Side-chain recognition between a minibinder and a Brix domain protein

An aspartate sits on a loop of the target, offering both a carboxylate and backbone groups for hydrogen bonding, beside strands that carry valines and further acidic residues. The target is a Brix domain-containing ribosomal biogenesis protein from Methanothrix, and the sequence shown may be one domain of it.

Target sequence: MLVTTSRDPSAKARRLGKALALFLSVPYVNRGKQSPSDDDTWLVVVEDHGNPRGLVKRSNGLDEQLSFKVVLEPMPAKGRSKKIVSVVTGRMEEALPIARFFELEWQESLAHQPLRALVVASGEIDFVDEDEAKFRLKIC

Starting minibinder, 69 residues: MVYYFLRMLGRGGDDEVREQLGVNAAYTVRALRRGQVDPELARRVYERYRSLMPPEVARAFEEFLRRAQ

Folding the sequences together gives this model.
Amino acid sequence: MLVTTSRDPSAKARRLGKALALFLSVPYVNRGKQSPSDDDTWLVVVEDHGNPRGLVKRSNGLDEQLSFKVVLEPMPAKGRSKKIVSVVTGRMEEALPIARFFELEWQESLAHQPLRALVVASGEIDFVDEDEAKFRLKIC
Amino acid sequence: MVYYFLRMLGRGGDDEVREQLGVNAAYTVRALRRGQVDPELARRVYERYRSLMPPEVARAFEEFLRRAQ
Repeated sequence: MLVTTSRDPSAKARRLGKALALFLSVPYVNRGKQSPSDDDTWLVVVEDHGNPRGLVKRSNGLDEQLSFKVVLEPMPAKGRSKKIVSVVTGRMEEALPIARFFELEWQESLAHQPLRALVVASGEIDFVDEDEAKFRLKIC
Repeated sequence: MVYYFLRMLGRGGDDEVREQLGVNAAYTVRALRRGQVDPELARRVYERYRSLMPPEVARAFEEFLRRAQ
């Protein structure tokens, strides 16, 4: 899985793409340097008037979209760079579709004490590491 | 993760808080018994949500807060 942006991305879209790639422990790719391969799954940060508004997951010639607003902006990339497998937590109805979109495991409870998680609640996704939300998306 | 979980209770309504405290009851009880929770956070959570807690969770908060003074 690879993260990229549309061509000629805004600073906000590039920052979100880099933060997302870092959090998911996957490569971030500049759109102009590399063409998407049909053998890979791509998460493409899409924007409207310079504001990130969604992710398009492109896999096997099929597109899926997750639409959102950024409601907590990611910090510049100075976070931990450990490769950690993320899980998705939250109510099954809200969290399972998010887990499927990101191709991550869904866990109904915190009993396994995940180090890094996408916490889905109340129409929002918190990207949590080190006991702190690093950024937050409100699903539209 | 327990700090984030406890701090972010109440993002939804009371039904969601009750559900989250139920789903994560064993996790919460274990964290409290092991002293892995900030006492000030535990006090605020207990005071705000005690009516929504399963009995075993409420008892674990009460025992923890009594010891932590």

Every structure and effect described here is computed, and none rests on a binding measurement. Each trial alters the incumbent, the best design so far, and is judged against it. Substitutions are always in the binder, and residues numbered 90 or higher are the target's.

At the start, the binder's first helix lies against that aspartate, Asp131, and the neighbouring strands. Its second helix meets target Arg91 and the loop from Glu108 to Gln113.

1. The first trial changes tyrosine 4 to isoleucine and glutamate 16 to aspartate. Tyr4 rests against target Val119, Asp126, Val128 and Asp131, with a hydrogen bond to Asp126 and a backbone one to Asp131; Glu16 only grazes Ala121 and Ser122. The modelled interface deteriorates sharply, and no reliable binding arrangement emerges. Loss of the well-connected tyrosine is the likelier cause, although the two substitutions are not separated.

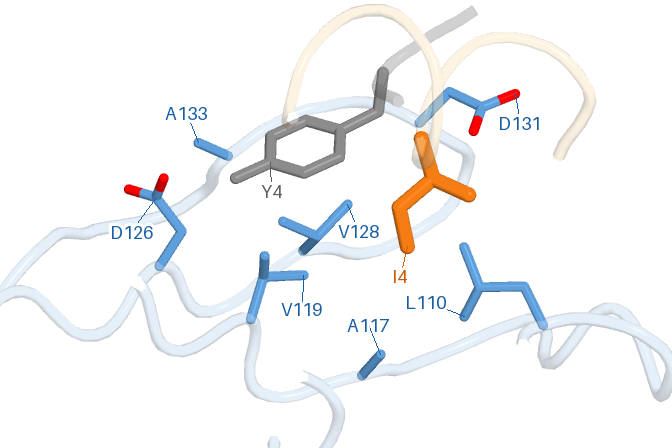
Tyrosine 4 to isoleucine, with the old side chain in gray, the new in orange, and target residues including Val119, Asp126 and Val128 in blue. Here and below, any dashes link polar atoms that lie close in one sampled model; some don't hold up in repeat predictions, and the text doesn't count them.

2. Glutamine 20, which has no consistent contact with the target, changes to histidine. The variant is far less likely to bind, by the model, and cannot be placed with confidence. The contacts do not explain this result.

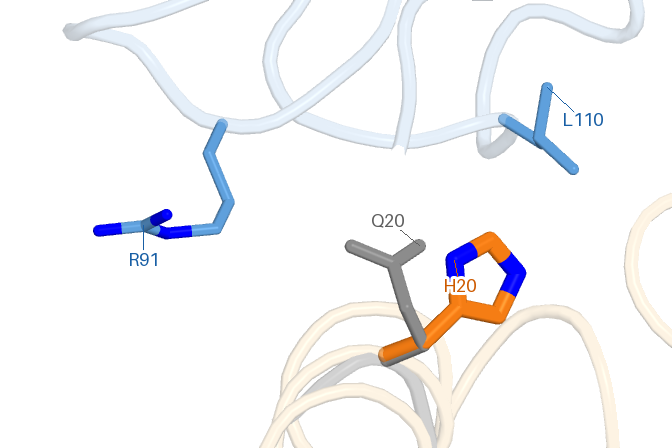
Glutamine 20 to histidine, overlaid on the earlier design's pose, with target Arg91 and Leu110.

3. The substitution is arginine 11 to lysine. Arg11 forms salt bridges with target Glu124 and Asp126, close to the like charge of Arg136. The exchange is predicted to be harmless, but offers no gain and is not kept. Lys11 makes both salt bridges and lies against Glu124, suggesting that either long, positive side chain can serve.

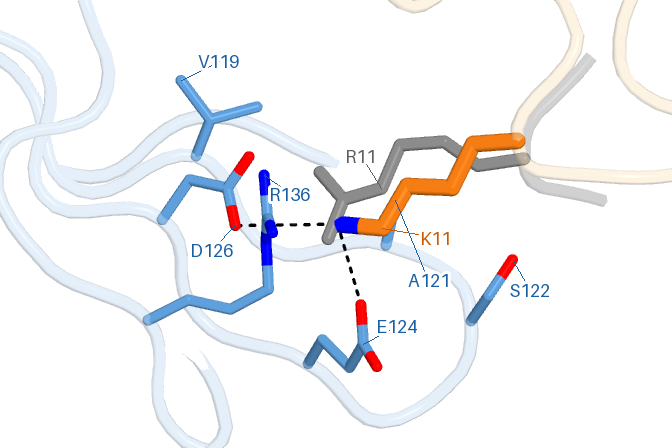
Arginine 11 to lysine, with target Glu124, Asp126 and Arg136.

4. Arginine 11 to tyrosine is paired with glutamate 19 to glycine. Arg11 bridges to the two strand acids, while Glu19 leans on target Arg91 and pairs with its charge. Together the substitutions are expected to reduce affinity greatly. No dependable complex is predicted, plausibly because both helices lose salt bridges and glycine favours helices poorly.

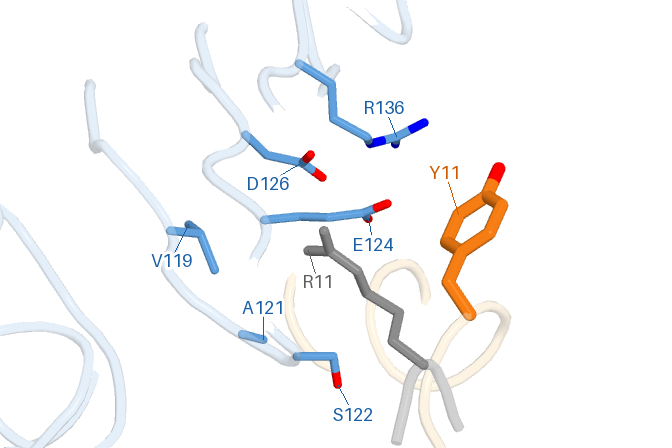
Arginine 11 to tyrosine, overlaid on the earlier design's pose, with target Glu124, Asp126 and Arg136.

5. Tyrosine 4 to methionine replaces the ring that covers target Val119 and Val128 and hydrogen-bonds to Asp126. This is predicted to be harmful, and the binder's placement becomes uncertain. Methionine is hydrophobic but has neither ring nor hydroxyl, so nonpolar bulk alone seems insufficient.

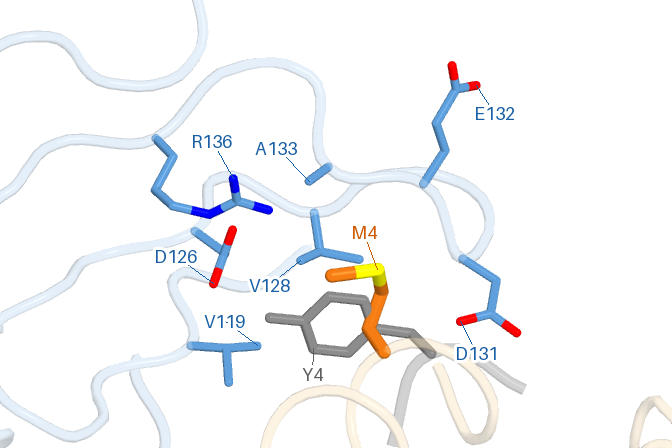
Tyrosine 4 to methionine, with target Val119, Asp126, Val128 and Asp131.

6. Arginine 11 to lysine returns, with valine 23 to phenylalanine. Arg11 pairs with target Glu124 and Asp126, and Val23 sits against Glu108 and Ser109. The modelled interface deteriorates, leaving no well-defined arrangement. Since lysine alone is tolerated in trial 3, suspicion falls on the phenylalanine, which may be too large to lie against this loop.

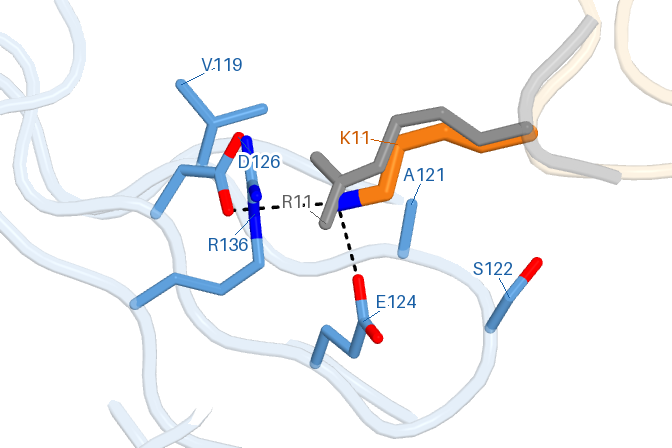
Arginine 11 to lysine, near target Val119, Glu124 and Asp126.

7. This trial combines asparagine 24 to aspartate with arginine 30 to lysine. Asn24 contacts target Ser109 and Leu110 and hydrogen-bonds to the Leu110 backbone; Arg30 bonds to the backbone of Ala111. The pair is expected to hurt badly, and the model settles on no clear binding mode. Aspartate cannot donate a hydrogen bond as the amide can, and lysine has less reach than arginine, so either could contribute.

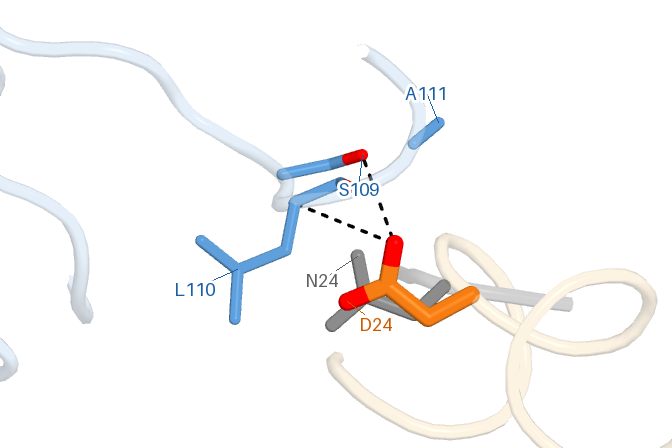
Asparagine 24 to aspartate, with target Ser109, Leu110 and Ala111.

8. Glutamate 19 to tyrosine replaces the second helix's salt bridge to target Arg91. The modelled interface improves greatly, and the variant becomes the incumbent. Tyr19 lies against both Arg91 and Glu108 and hydrogen-bonds to Glu108, while binder Glu16 takes over the salt bridge. The gain probably comes from spanning two target loops while Arg91 still has a charged partner.

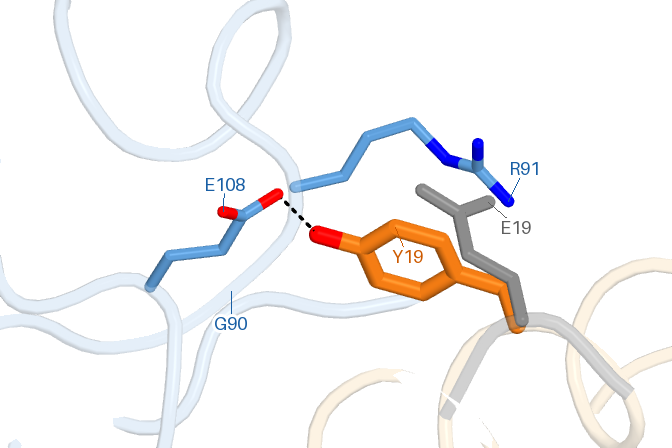
Glutamate 19 to tyrosine, with target Gly90, Arg91 and Glu108.

9. Methionine 1 to histidine accompanies arginine 11 to glutamate. In the incumbent, Met1 touches target Leu110 and Val128 and makes a backbone hydrogen bond to Asp131, and Arg11 pairs with Asp126. By the model, binding becomes much less likely, with no trustworthy geometry. A carboxylate facing the strand acids should be repelled, though losing the methionine's nonpolar contacts may also matter.

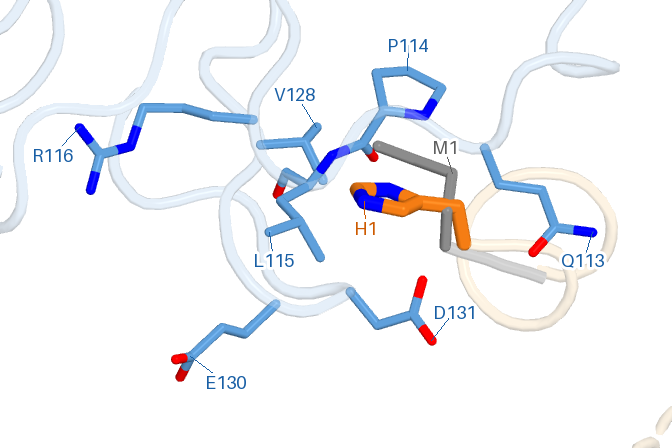
Methionine 1 to histidine, with target Pro114, Val128 and Asp131.

10. Tyrosine 3 to asparagine alters a residue that rests on target Asp131 and shares a backbone hydrogen bond with it. Predicted affinity is essentially unchanged, and the incumbent stays. Asn3 keeps those contacts and adds a hydrogen bond to Asp131, and binder Arg7 now bonds to that residue's backbone. The new bonds may do little more than replace bonds to water.

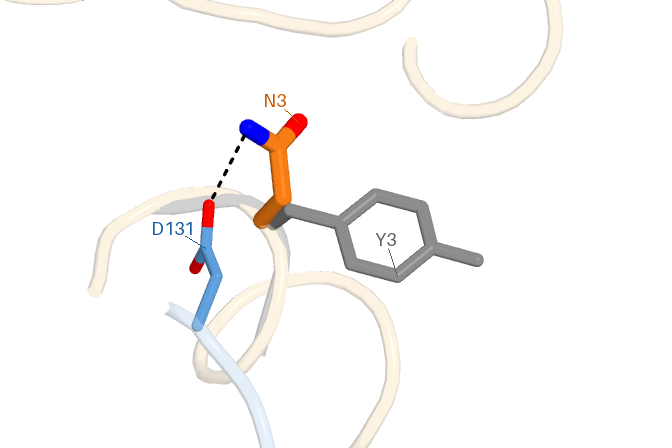
Tyrosine 3 to asparagine, with target Asp131.

11. Tyrosine 4, seated on target Val119 and Val128 and bonded to Asp126, changes to arginine. The substitution is predicted to be very harmful, and the binder has no assured position. Although arginine could in principle pair with Asp126, its charge probably suits the valines poorly. Together with the isoleucine and methionine variants, this suggests a site that wants both a ring and a polar tip.

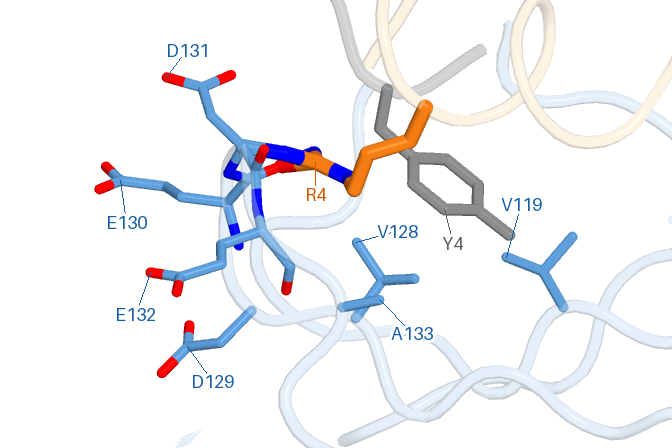
Tyrosine 4 to arginine, with target Val119, Val128 and Asp131.

12. Arginine 11 to phenylalanine removes the charge that pairs with target Asp126 and lies near Arg136. It is expected to reduce affinity steeply. Phe11 merely brushes Ser122, so the salt bridge appears to be worth much more than any relief of repulsion from Arg136.

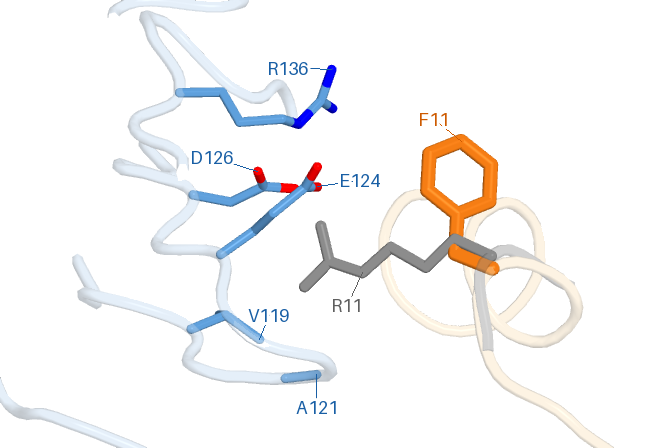
Arginine 11 to phenylalanine, with target Glu124, Asp126 and Arg136.

13. Tyrosine 19 to glutamate is tried with arginine 30 to lysine. Tyr19 spans target Arg91 and Glu108, whereas Arg30 now only skims Gln113. The modelled interface deteriorates severely. Glu19 recovers its salt bridge with Arg91, but the one from binder Glu16 disappears, as do position 19's contacts with Glu108; Lys30 remains peripheral. This mirrors trial 8, so the reversal probably accounts for the loss.

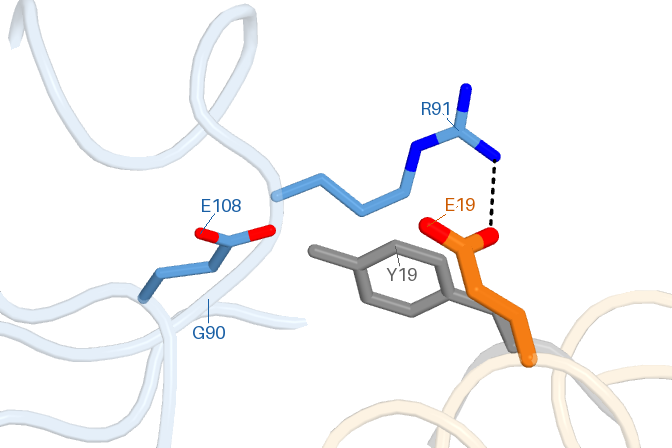
Tyrosine 19 to glutamate, with target Gly90, Arg91 and Glu108.

14. Valine 2 to proline joins tyrosine 3 to asparagine. Val2 scarcely reaches target Asp131, while Tyr3 lies against it with a backbone hydrogen bond. The pair is predicted to be helpful, and both substitutions pass into the incumbent. The Asn3 and Arg7 bonds of trial 10 reappear, binder Arg30 settles against Gln113, and binder Met1 gains Ala117 but loses its backbone bond to Asp131. Because Asn3 alone is neutral, proline seems necessary for the gain. It hardly contacts the target and may instead stiffen the start of the helix.

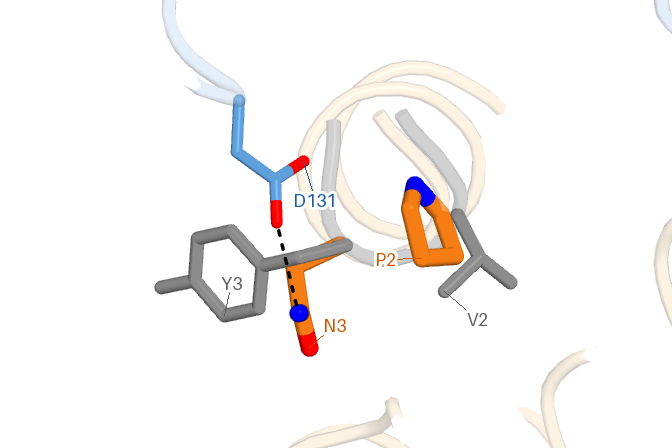
Valine 2 to proline and tyrosine 3 to asparagine, with target Asp131.

15. Tyrosine 27 to methionine replaces a ring lying against target Leu110 and Gln113. The change is expected to hurt. Met27 keeps both partners, and binder Met1 and Val23 gain backbone hydrogen bonds, but Asn24 loses its close fit to Ser109 and Leu110, as Tyr19 does to Glu108. A rigid ring may seat the second helix better than a flexible chain does.

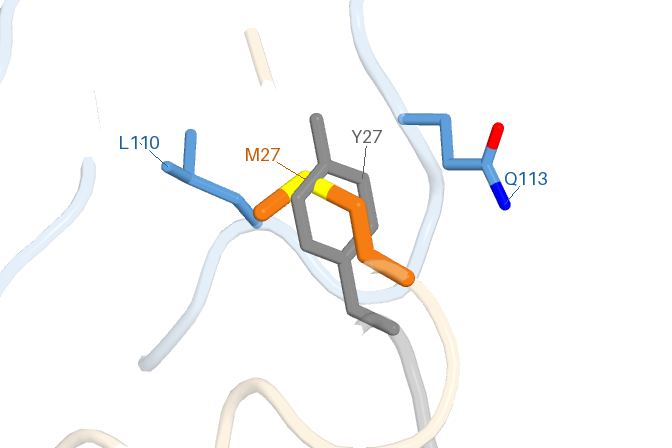
Tyrosine 27 to methionine, with target Leu110 and Gln113.

16. The substitutions are tyrosine 27 to phenylalanine and serine 51 to histidine. Tyr27 contacts target Leu110 and Gln113; Ser51, on the third helix, has no lasting target contact. The variant is about as likely to bind as the incumbent, by the model, and is not adopted. Phe27 preserves the ring's contacts, His51 finds no steady partner, and binder Met1 regains its backbone bond to Asp131. The hydroxyl looks dispensable.

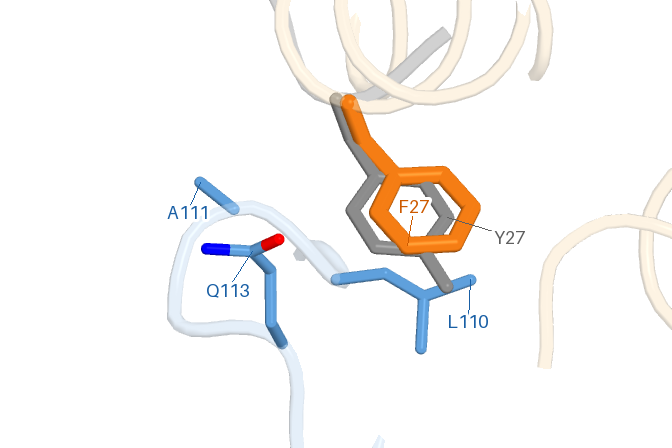
Tyrosine 27 to phenylalanine, with target Leu110, Ala111 and Gln113.

17. Tyrosine 27 to phenylalanine is made alone, removing only the hydroxyl from the ring beside target Leu110 and Gln113. It is predicted to be harmless, and the incumbent stands. Both contacts persist, binder Met1 trades its Ala117 contact for the backbone bond to Asp131, and Tyr19 fits less closely against Glu108. Set beside trial 15, this points to the ring as the useful feature.

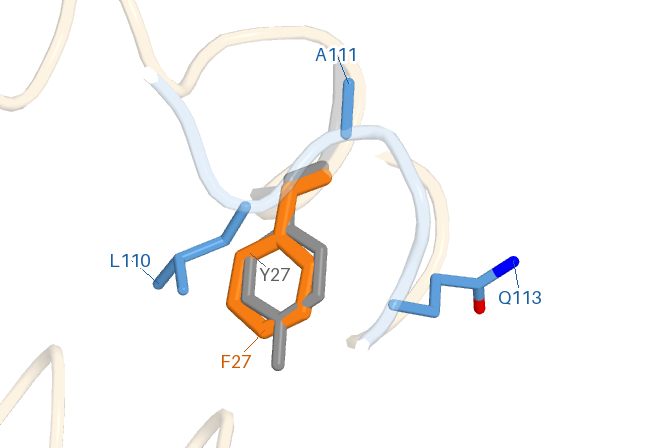
Tyrosine 27 to phenylalanine, beside target Leu110 and Gln113.

18. Valine 23 to tyrosine enlarges a side chain that rests on target Glu108. The modelled interface deteriorates markedly. Tyr23 touches Glu108 and Ser109 and even hydrogen-bonds to Glu108, but binder Tyr19 loses its close contact with that glutamate, and Met1 loses Leu110. As with phenylalanine in trial 6, a large ring here probably disturbs the surrounding fit.

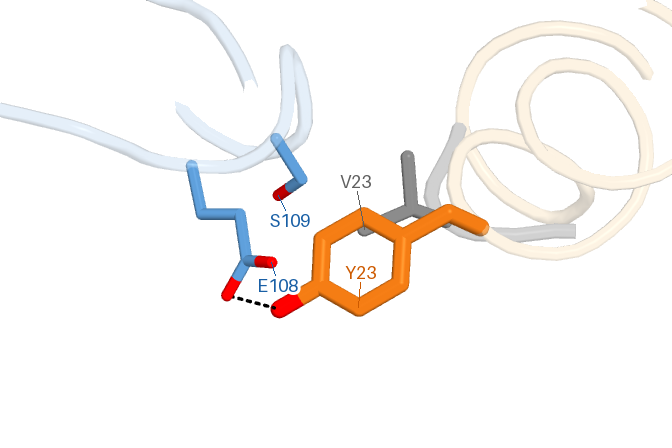
Valine 23 to tyrosine, with target Glu108 and Ser109.

19. Glycine 12 to valine is combined with tyrosine 27 to phenylalanine. Gly12, in a binder loop, has only glancing contact with target Ser122, and Tyr27 lies on Leu110 and Gln113. The combination is expected to enhance affinity and becomes the incumbent. Val12 just reaches Ala121 and Ser122, and Phe27 keeps the ring's partners. Elsewhere, binder Tyr4 gains contact with Ala133 and Arg11 with Arg136, while Met1 recovers its backbone bond to Asp131 and leaves Leu110. Since Phe27 alone is neutral, valine is implicated, by itself or in combination, perhaps through restraining the loop next to Arg11.

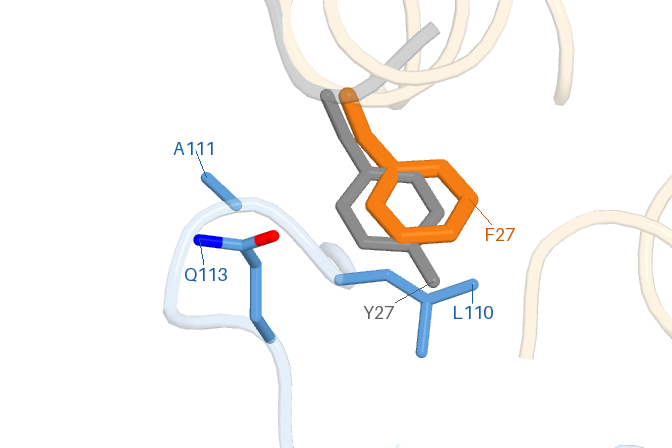
Tyrosine 27 to phenylalanine, shown against target Leu110, Ala111 and Gln113.

The best design overall is that of trial 19, which differs from the start by Pro2, Asn3, Val12, Tyr19 and Phe27. By the model it is far more likely to bind than the starting design, and its interface is predicted with confidence.

Final sequence: MPNYFLRMLGRVGDDEVRYQLGVNAAFTVRALRRGQVDPELARRVYERYRSLMPPEVARAFEEFLRRAQ

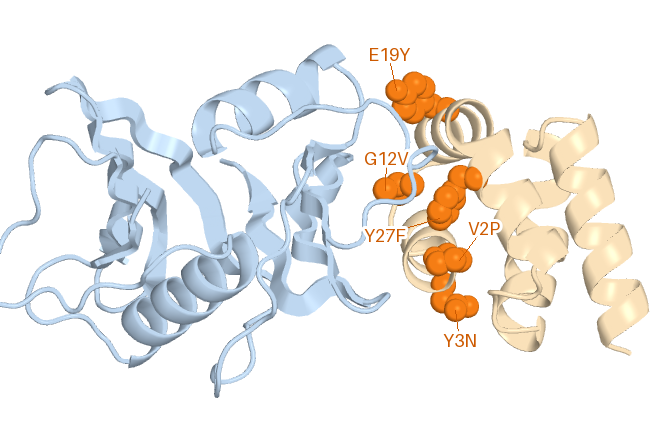
The whole final complex, with the target in pale blue, the binder in pale orange, and side chains that differ from the start as orange spheres.

On the binder's first helix, the predictions favour tyrosine at position 4, covering target Val119 and Val128 while bonding to Asp126, and arginine or lysine at position 11, facing Glu124 and Asp126. Binder residues 1, 3, 4 and 7 surround target Asp131 with hydrogen bonds, mostly involving backbone groups. Proline at 2 and valine at 12 appear useful despite little contact, although each is tested only alongside another substitution.

On the second helix, they favour tyrosine at 19 between target Arg91 and Glu108, with Glu16 supplying the salt bridge. They also favour a compact side chain at 23 and an aromatic ring at 27, the latter against Leu110 and Gln113. Gln20 is best retained, as is, on less direct evidence, Asn24 with its bond to the Leu110 backbone. The changes to avoid, by the model, are replacing Tyr4 with an aliphatic or charged residue, removing the positive charge at 11, and putting a large ring at 23, even one that gains a hydrogen bond.